# Side-chain replacements in a minibinder against a Bacillus flagellar protein

The target was a Bacillus flagellar protein, or possibly one domain of it: MVSSLGNCPKCGKLYLKVRKICDACFEKQEEDFRKVSSYLWDHPGCSMKELSEGTDVSTSQIRQFIMENRILIGQFSNLSYPCDSCGKPIKHGRTCPSCLKNVRELAQTIEFEKQKEKEEKDRPSSYKIYRD

The starting design was a 94-residue minibinder: SEKIREFAELMERSFREQGREEDARRFRRFAEAFERGDYREMERIAEKIEDPAARTLFWQSYWFLKKGAPDPERFERIFREAQRALYYSWLARQ

The site comprised a target helix bearing F33, R34, S37, S38, W41 and D42, and a loop region including N69, R70, L72 and Q75. The binder faced it mainly with helices 4 and 5. All structures and outcomes here were computed, and none rested on a binding experiment. Each mutant was made from the running best and compared with it.

## A53Q

Binder A53, in helix 4, had no stable contact with the target. Its replacement by glutamine was predicted to be harmless but offered no gain, and was not kept. Q53 only grazed target N69, probably too lightly to matter.

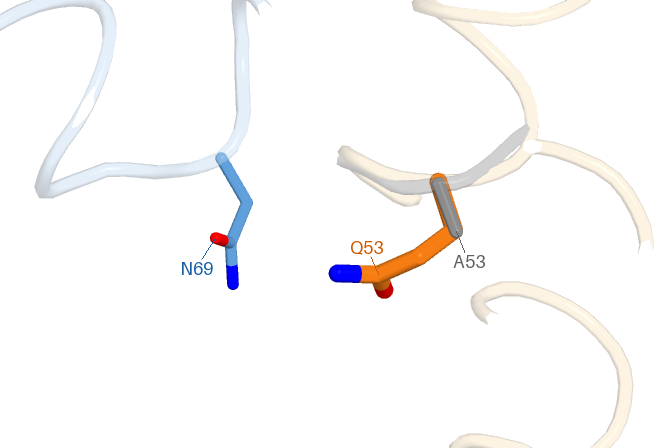
A53Q beside target N69, with the old side chain gray, the new one orange and target residues blue. Each close-up shows one of several predicted models, with close polar atoms joined by dashes; only those that persist from model to model count as bonds in the text.

## E47Y

In binder helix 3, tyrosine replaced E47, which formed a salt bridge with target R34. The mutant was inferior by the score and was dropped. It could not be placed reliably, perhaps because a neutral ring could not supply the charge pairing.

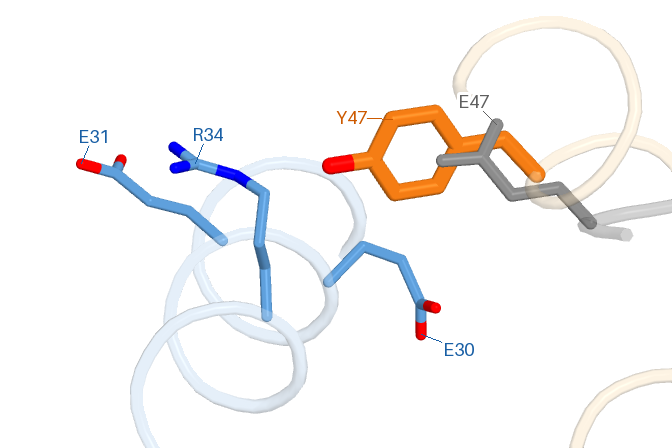
E47Y with target E30, E31 and R34.

## F64H and R77Q

Binder F64 lay against target W41, while R77 in helix 5 touched and hydrogen-bonded to target Q75. Replacing both was predicted to destabilize the complex greatly, and no dependable binding mode emerged. A more polar ring beside W41 or a shorter reach toward Q75 could have been responsible.

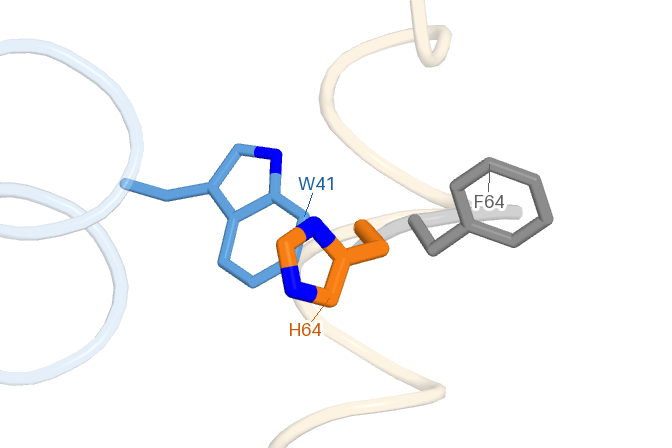
F64H laid onto the earlier pose, with target W41.

## W59F

Binder W59, in helix 4, rested on target F33 and R34. With phenylalanine there, the design came out behind in the prediction. Its placement was uncertain, but the smaller ring plausibly covered less of this patch than the indole had.

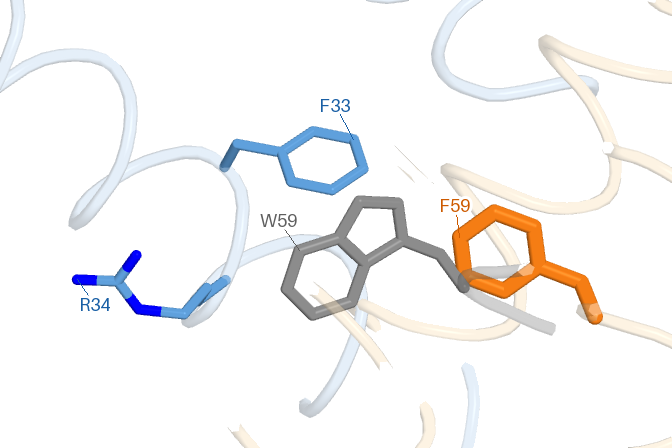
W59F laid onto the earlier pose, with target F33 and R34.

## W63Y and A85L

Binder W63 contacted target S37, S38 and W41 and hydrogen-bonded to S37, whereas binder A85 merely brushed target L72. The double mutant was far inferior by the score, leaving the starting design as the running best. No reliable arrangement was found, and the effect of the phenol could not be separated from that of the bulkier leucine.

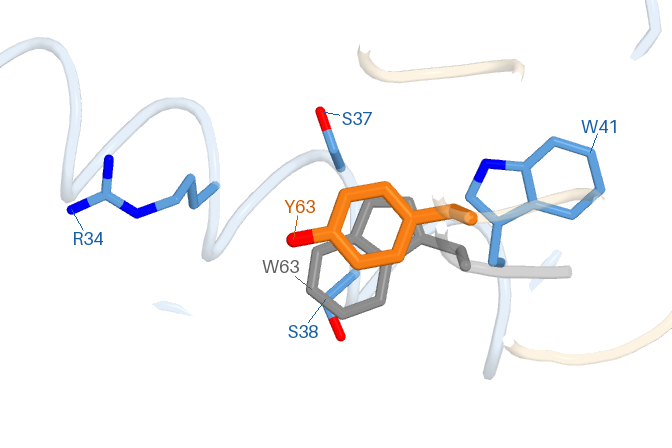
W63Y with target R34, S37, S38 and W41.

## P52I

Isoleucine replaced binder P52, a helix 4 residue that only skimmed target E68 and N69. The replacement was predicted to be helpful, and this mutant became the running best. The binder shifted, and I52 settled against target N69 and R70. The larger, branched side chain probably reached loop surface that proline could not.

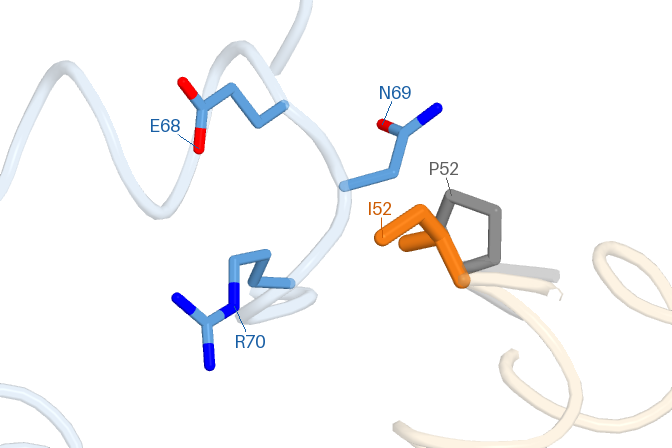
P52I with target E68, N69 and R70.

## R55N

Binder R55, in helix 4, sat near the like charge of target R70. Exchanging it for neutral asparagine was expected to hurt badly, and the mutant had no well-defined position on the target. The contacts did not explain this, since removing a repulsion would ordinarily help.

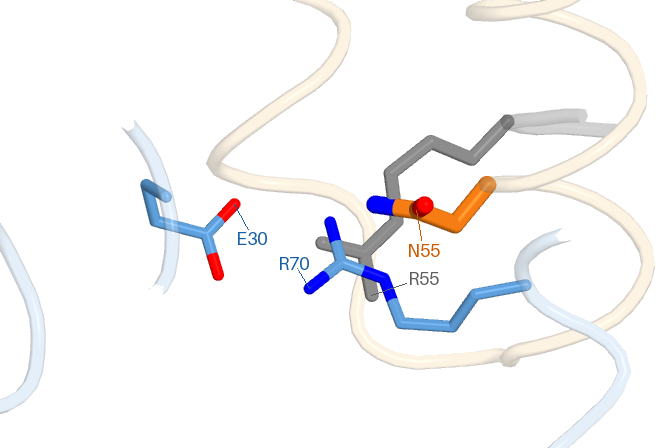
R55N with target E30 and R70.

## W63F

Phenylalanine replaced binder W63, which still lay across target S37, S38 and W41 and hydrogen-bonded to S37. This mutant came out ahead in the prediction and became the running best, carrying P52I with it.

F63 lost the hydrogen bond but kept the packing and extended it to target R34. The binder moved again: I52 traded target N69 for F26, R55 came to rest on target F26 and E30, and T56 lost its hydrogen bonds to the backbone of target N69 and R70. The smaller ring may have let helix 4 seat better. The earlier tyrosine mutant might therefore have suffered from its hydroxyl, from A85L or from the absence of I52.

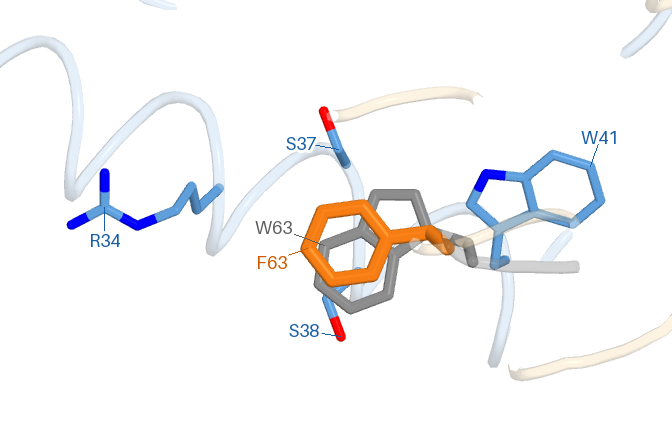
W63F with target R34, S37, S38 and W41.

## W59Y and S89I

Binder W59 covered target F33 and R34, while S89 in helix 5 made no lasting contact. Together, the replacements were predicted to be very harmful and were discarded. The modelled complex was unreliable. Loss of the indole was a plausible cause, given W59F, although this pair did not isolate it.

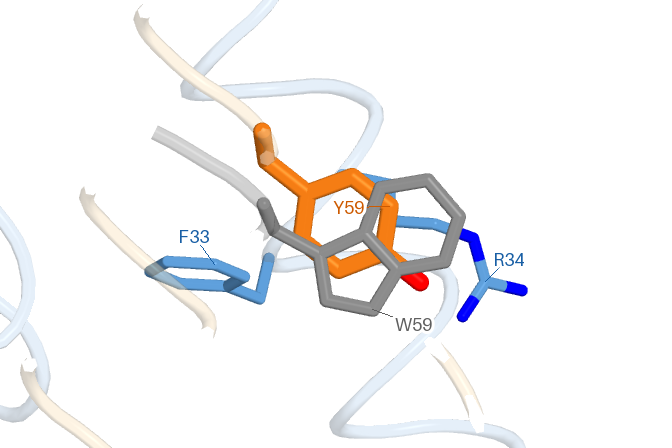
W59Y laid onto the earlier pose, with target F33 and R34.

## A85N

Binder A85, in helix 5, lightly touched target N69 and L72. Asparagine there left the design far behind in the prediction. N85 found no steady partner, and the binder shifted so that I52 and R55 left target F26, with R55 also moving away from target R70. A larger, polar group here apparently disturbed the seating of the neighbouring helix.

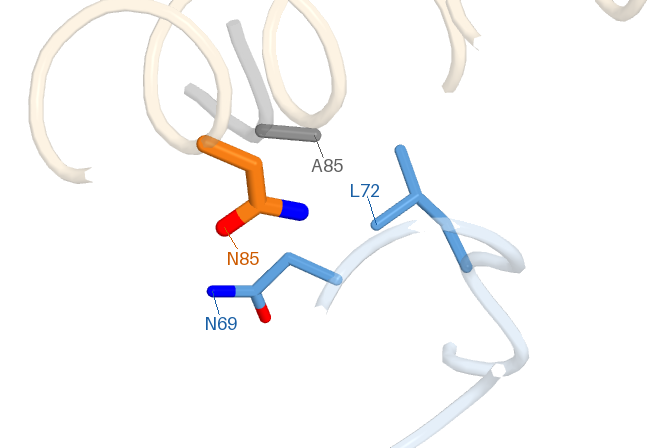
A85N with target N69 and L72.

## F64W and K67Y

Binder F64 and K67, both in helix 4, leaned on target W41, and K67 also formed a salt bridge with target D42. The pair of replacements was predicted to destabilize the complex severely. No trustworthy geometry resulted; crowding around W41, loss of the charge pair, or both could have been the cause.

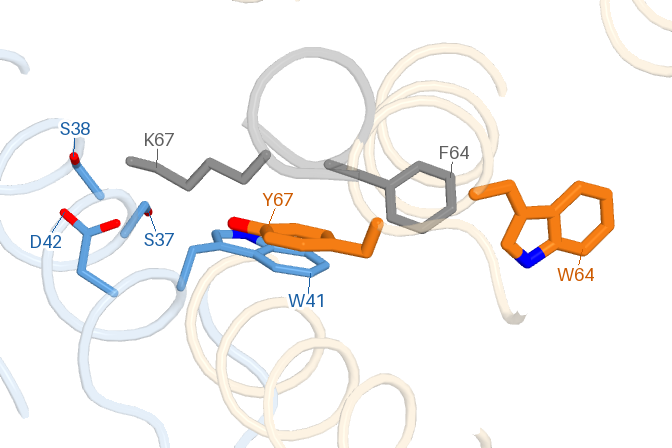
K67Y and F64W laid onto the earlier pose, with target S37, S38, W41 and D42.

## R55H

In the running best, binder R55 lay along target F26 and E30 and formed a salt bridge with E30, although target R34 and R70 were close. Histidine in its place was markedly inferior by the score. The binding mode was uncertain, but a short, mostly neutral ring probably could not reproduce the pairing with E30.

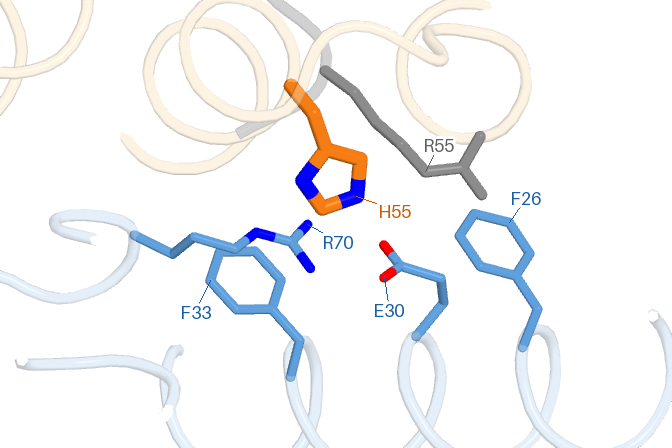
R55H laid onto the earlier pose, with target F26, E30, F33 and R70.

## R55M

Methionine, flexible and uncharged, next replaced the same binder arginine beside target F26 and E30. It too was expected to hurt greatly, and it gave no convincing placement. Together with asparagine and histidine, it suggested that position 55 needed arginine's combination of reach and charge.

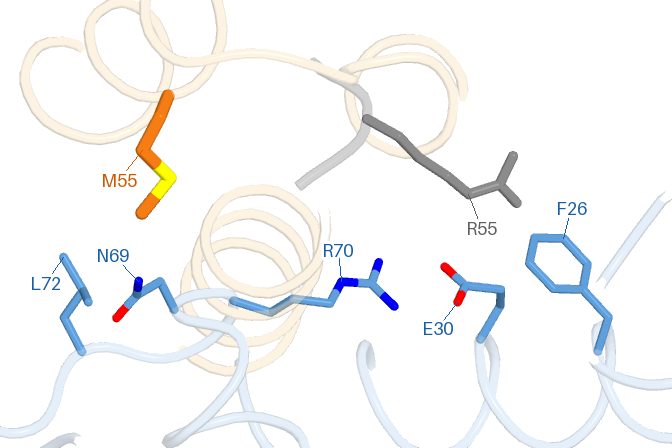
R55M laid onto the earlier pose, with target F26, E30, N69, R70 and L72.

## G68A

Binder G68, in helix 4, had initially made a backbone hydrogen bond to target W41 but by now had no persistent contact. Alanine was predicted to be strongly harmful, and the binder could not be positioned with confidence. Contacts offered no explanation, though glycine may have allowed a backbone conformation unfavorable to alanine.

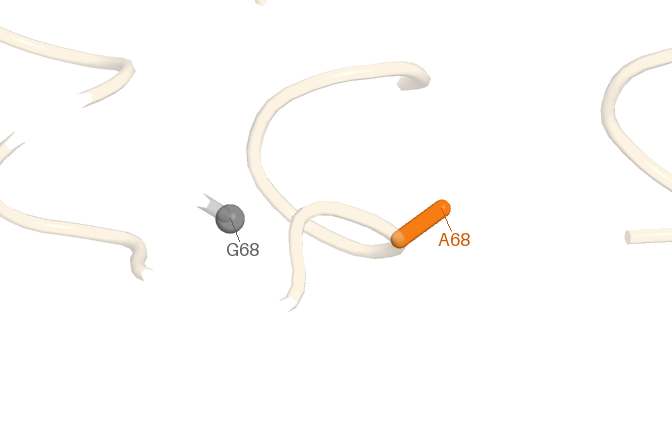
G68A laid onto the earlier pose, with no target residue near enough to draw.

## S89D

Aspartate replaced binder S89, which had no steady partner on the target. The mutant came out behind in the prediction. D89 likewise made no stable contact, so the cause was unclear; longer-range repulsion from target E68 was one possibility.

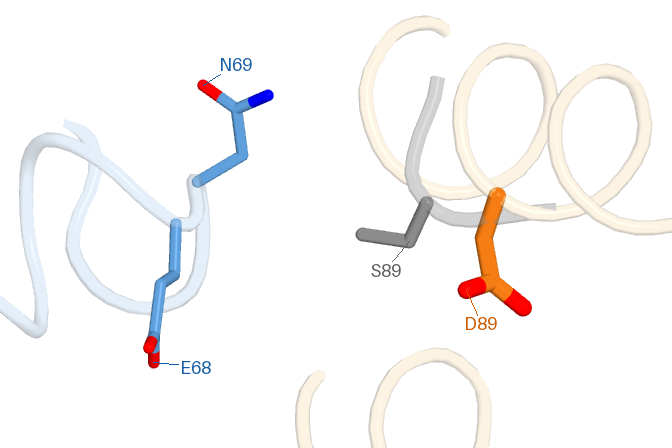
S89D with target E68 and N69.

## Q60N and K67I

Binder Q60, in helix 4, touched target F33 and hydrogen-bonded to S37 and the backbone of R70. Binder K67 lay on target W41 and paired with D42. Replacing both gave a design far inferior by the score, so the running best still carried only P52I and W63F. The mutant's geometry was unresolved. The shorter amide may have fallen short of its partners, and isoleucine could not form a salt bridge, but neither replacement was tested alone.

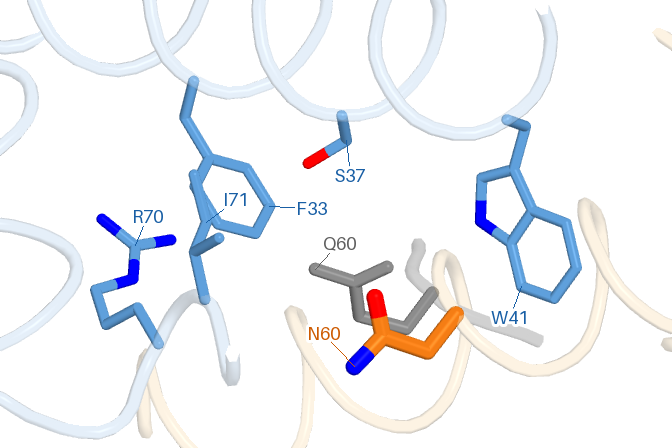
Q60N laid onto the earlier pose, with target F33, S37, W41, R70 and I71.

## I78V and S89I

In binder helix 5, I78 rested against target W41, while S89 lacked a stable contact. The two replacements together were predicted to stabilize the complex, and both were kept. V78 still met W41, and I89 just reached target N69. A better fit of the smaller valine or the added nonpolar surface at 89 might have helped, but these small contact differences singled out neither.

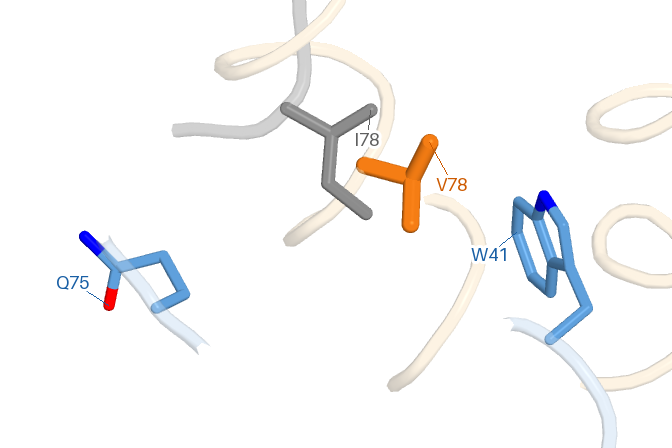
I78V with target W41 and Q75.

## P52I, W63F, I78V and S89I combined

The overall best design carried these four replacements: SEKIREFAELMERSFREQGREEDARRFRRFAEAFERGDYREMERIAEKIEDIAARTLFWQSYFFLKKGAPDPERFERVFREAQRALYYIWLARQ

It was far superior to the starting design by the score, and its interface was predicted with confidence. Beyond the contacts already described, binder E50 formed a salt bridge with target R19, T56 hydrogen-bonded to target R70, and R74 lay against target W41 and hydrogen-bonded to its backbone.

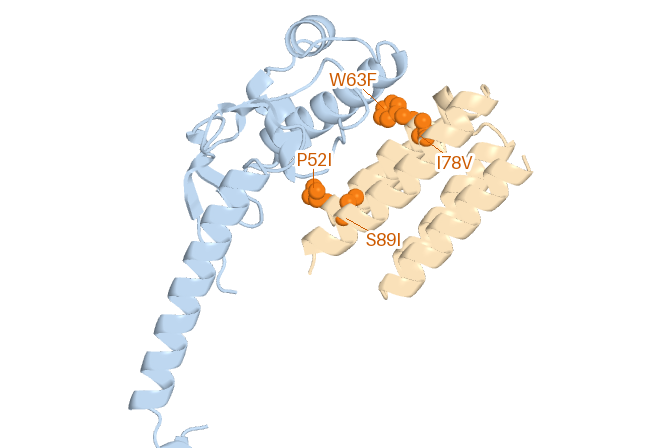
The final complex, with the target pale blue, the binder pale orange and side chains that differ from the start as orange spheres.

## What the predictions favored

Binder helix 4 carried most of the modelled interface. The predictions favored a branched hydrophobic residue at 52 against target F26 and R70, tryptophan at 59 over target F33 and R34, and phenylalanine rather than tryptophan at 63. Target W41 was surrounded by binder F63, F64, K67, R74 and V78.

Among polar residues, they favored long side chains, most clearly arginine at 55 opposite target E30, despite the positive charges nearby. Binder Q60 facing target S37 and K67 facing target D42 also appeared worth keeping, although the evidence for them, as for F64, came only from double mutants.

The changes to avoid, by these predictions, were removing the charge at binder 47 or 55, shrinking the ring at 59, and introducing asparagine at 85 or aspartate at 89. Glycine at 68 and alanine at 85 were preferred to the larger residues tried, so a position with little direct contact was not necessarily free to vary.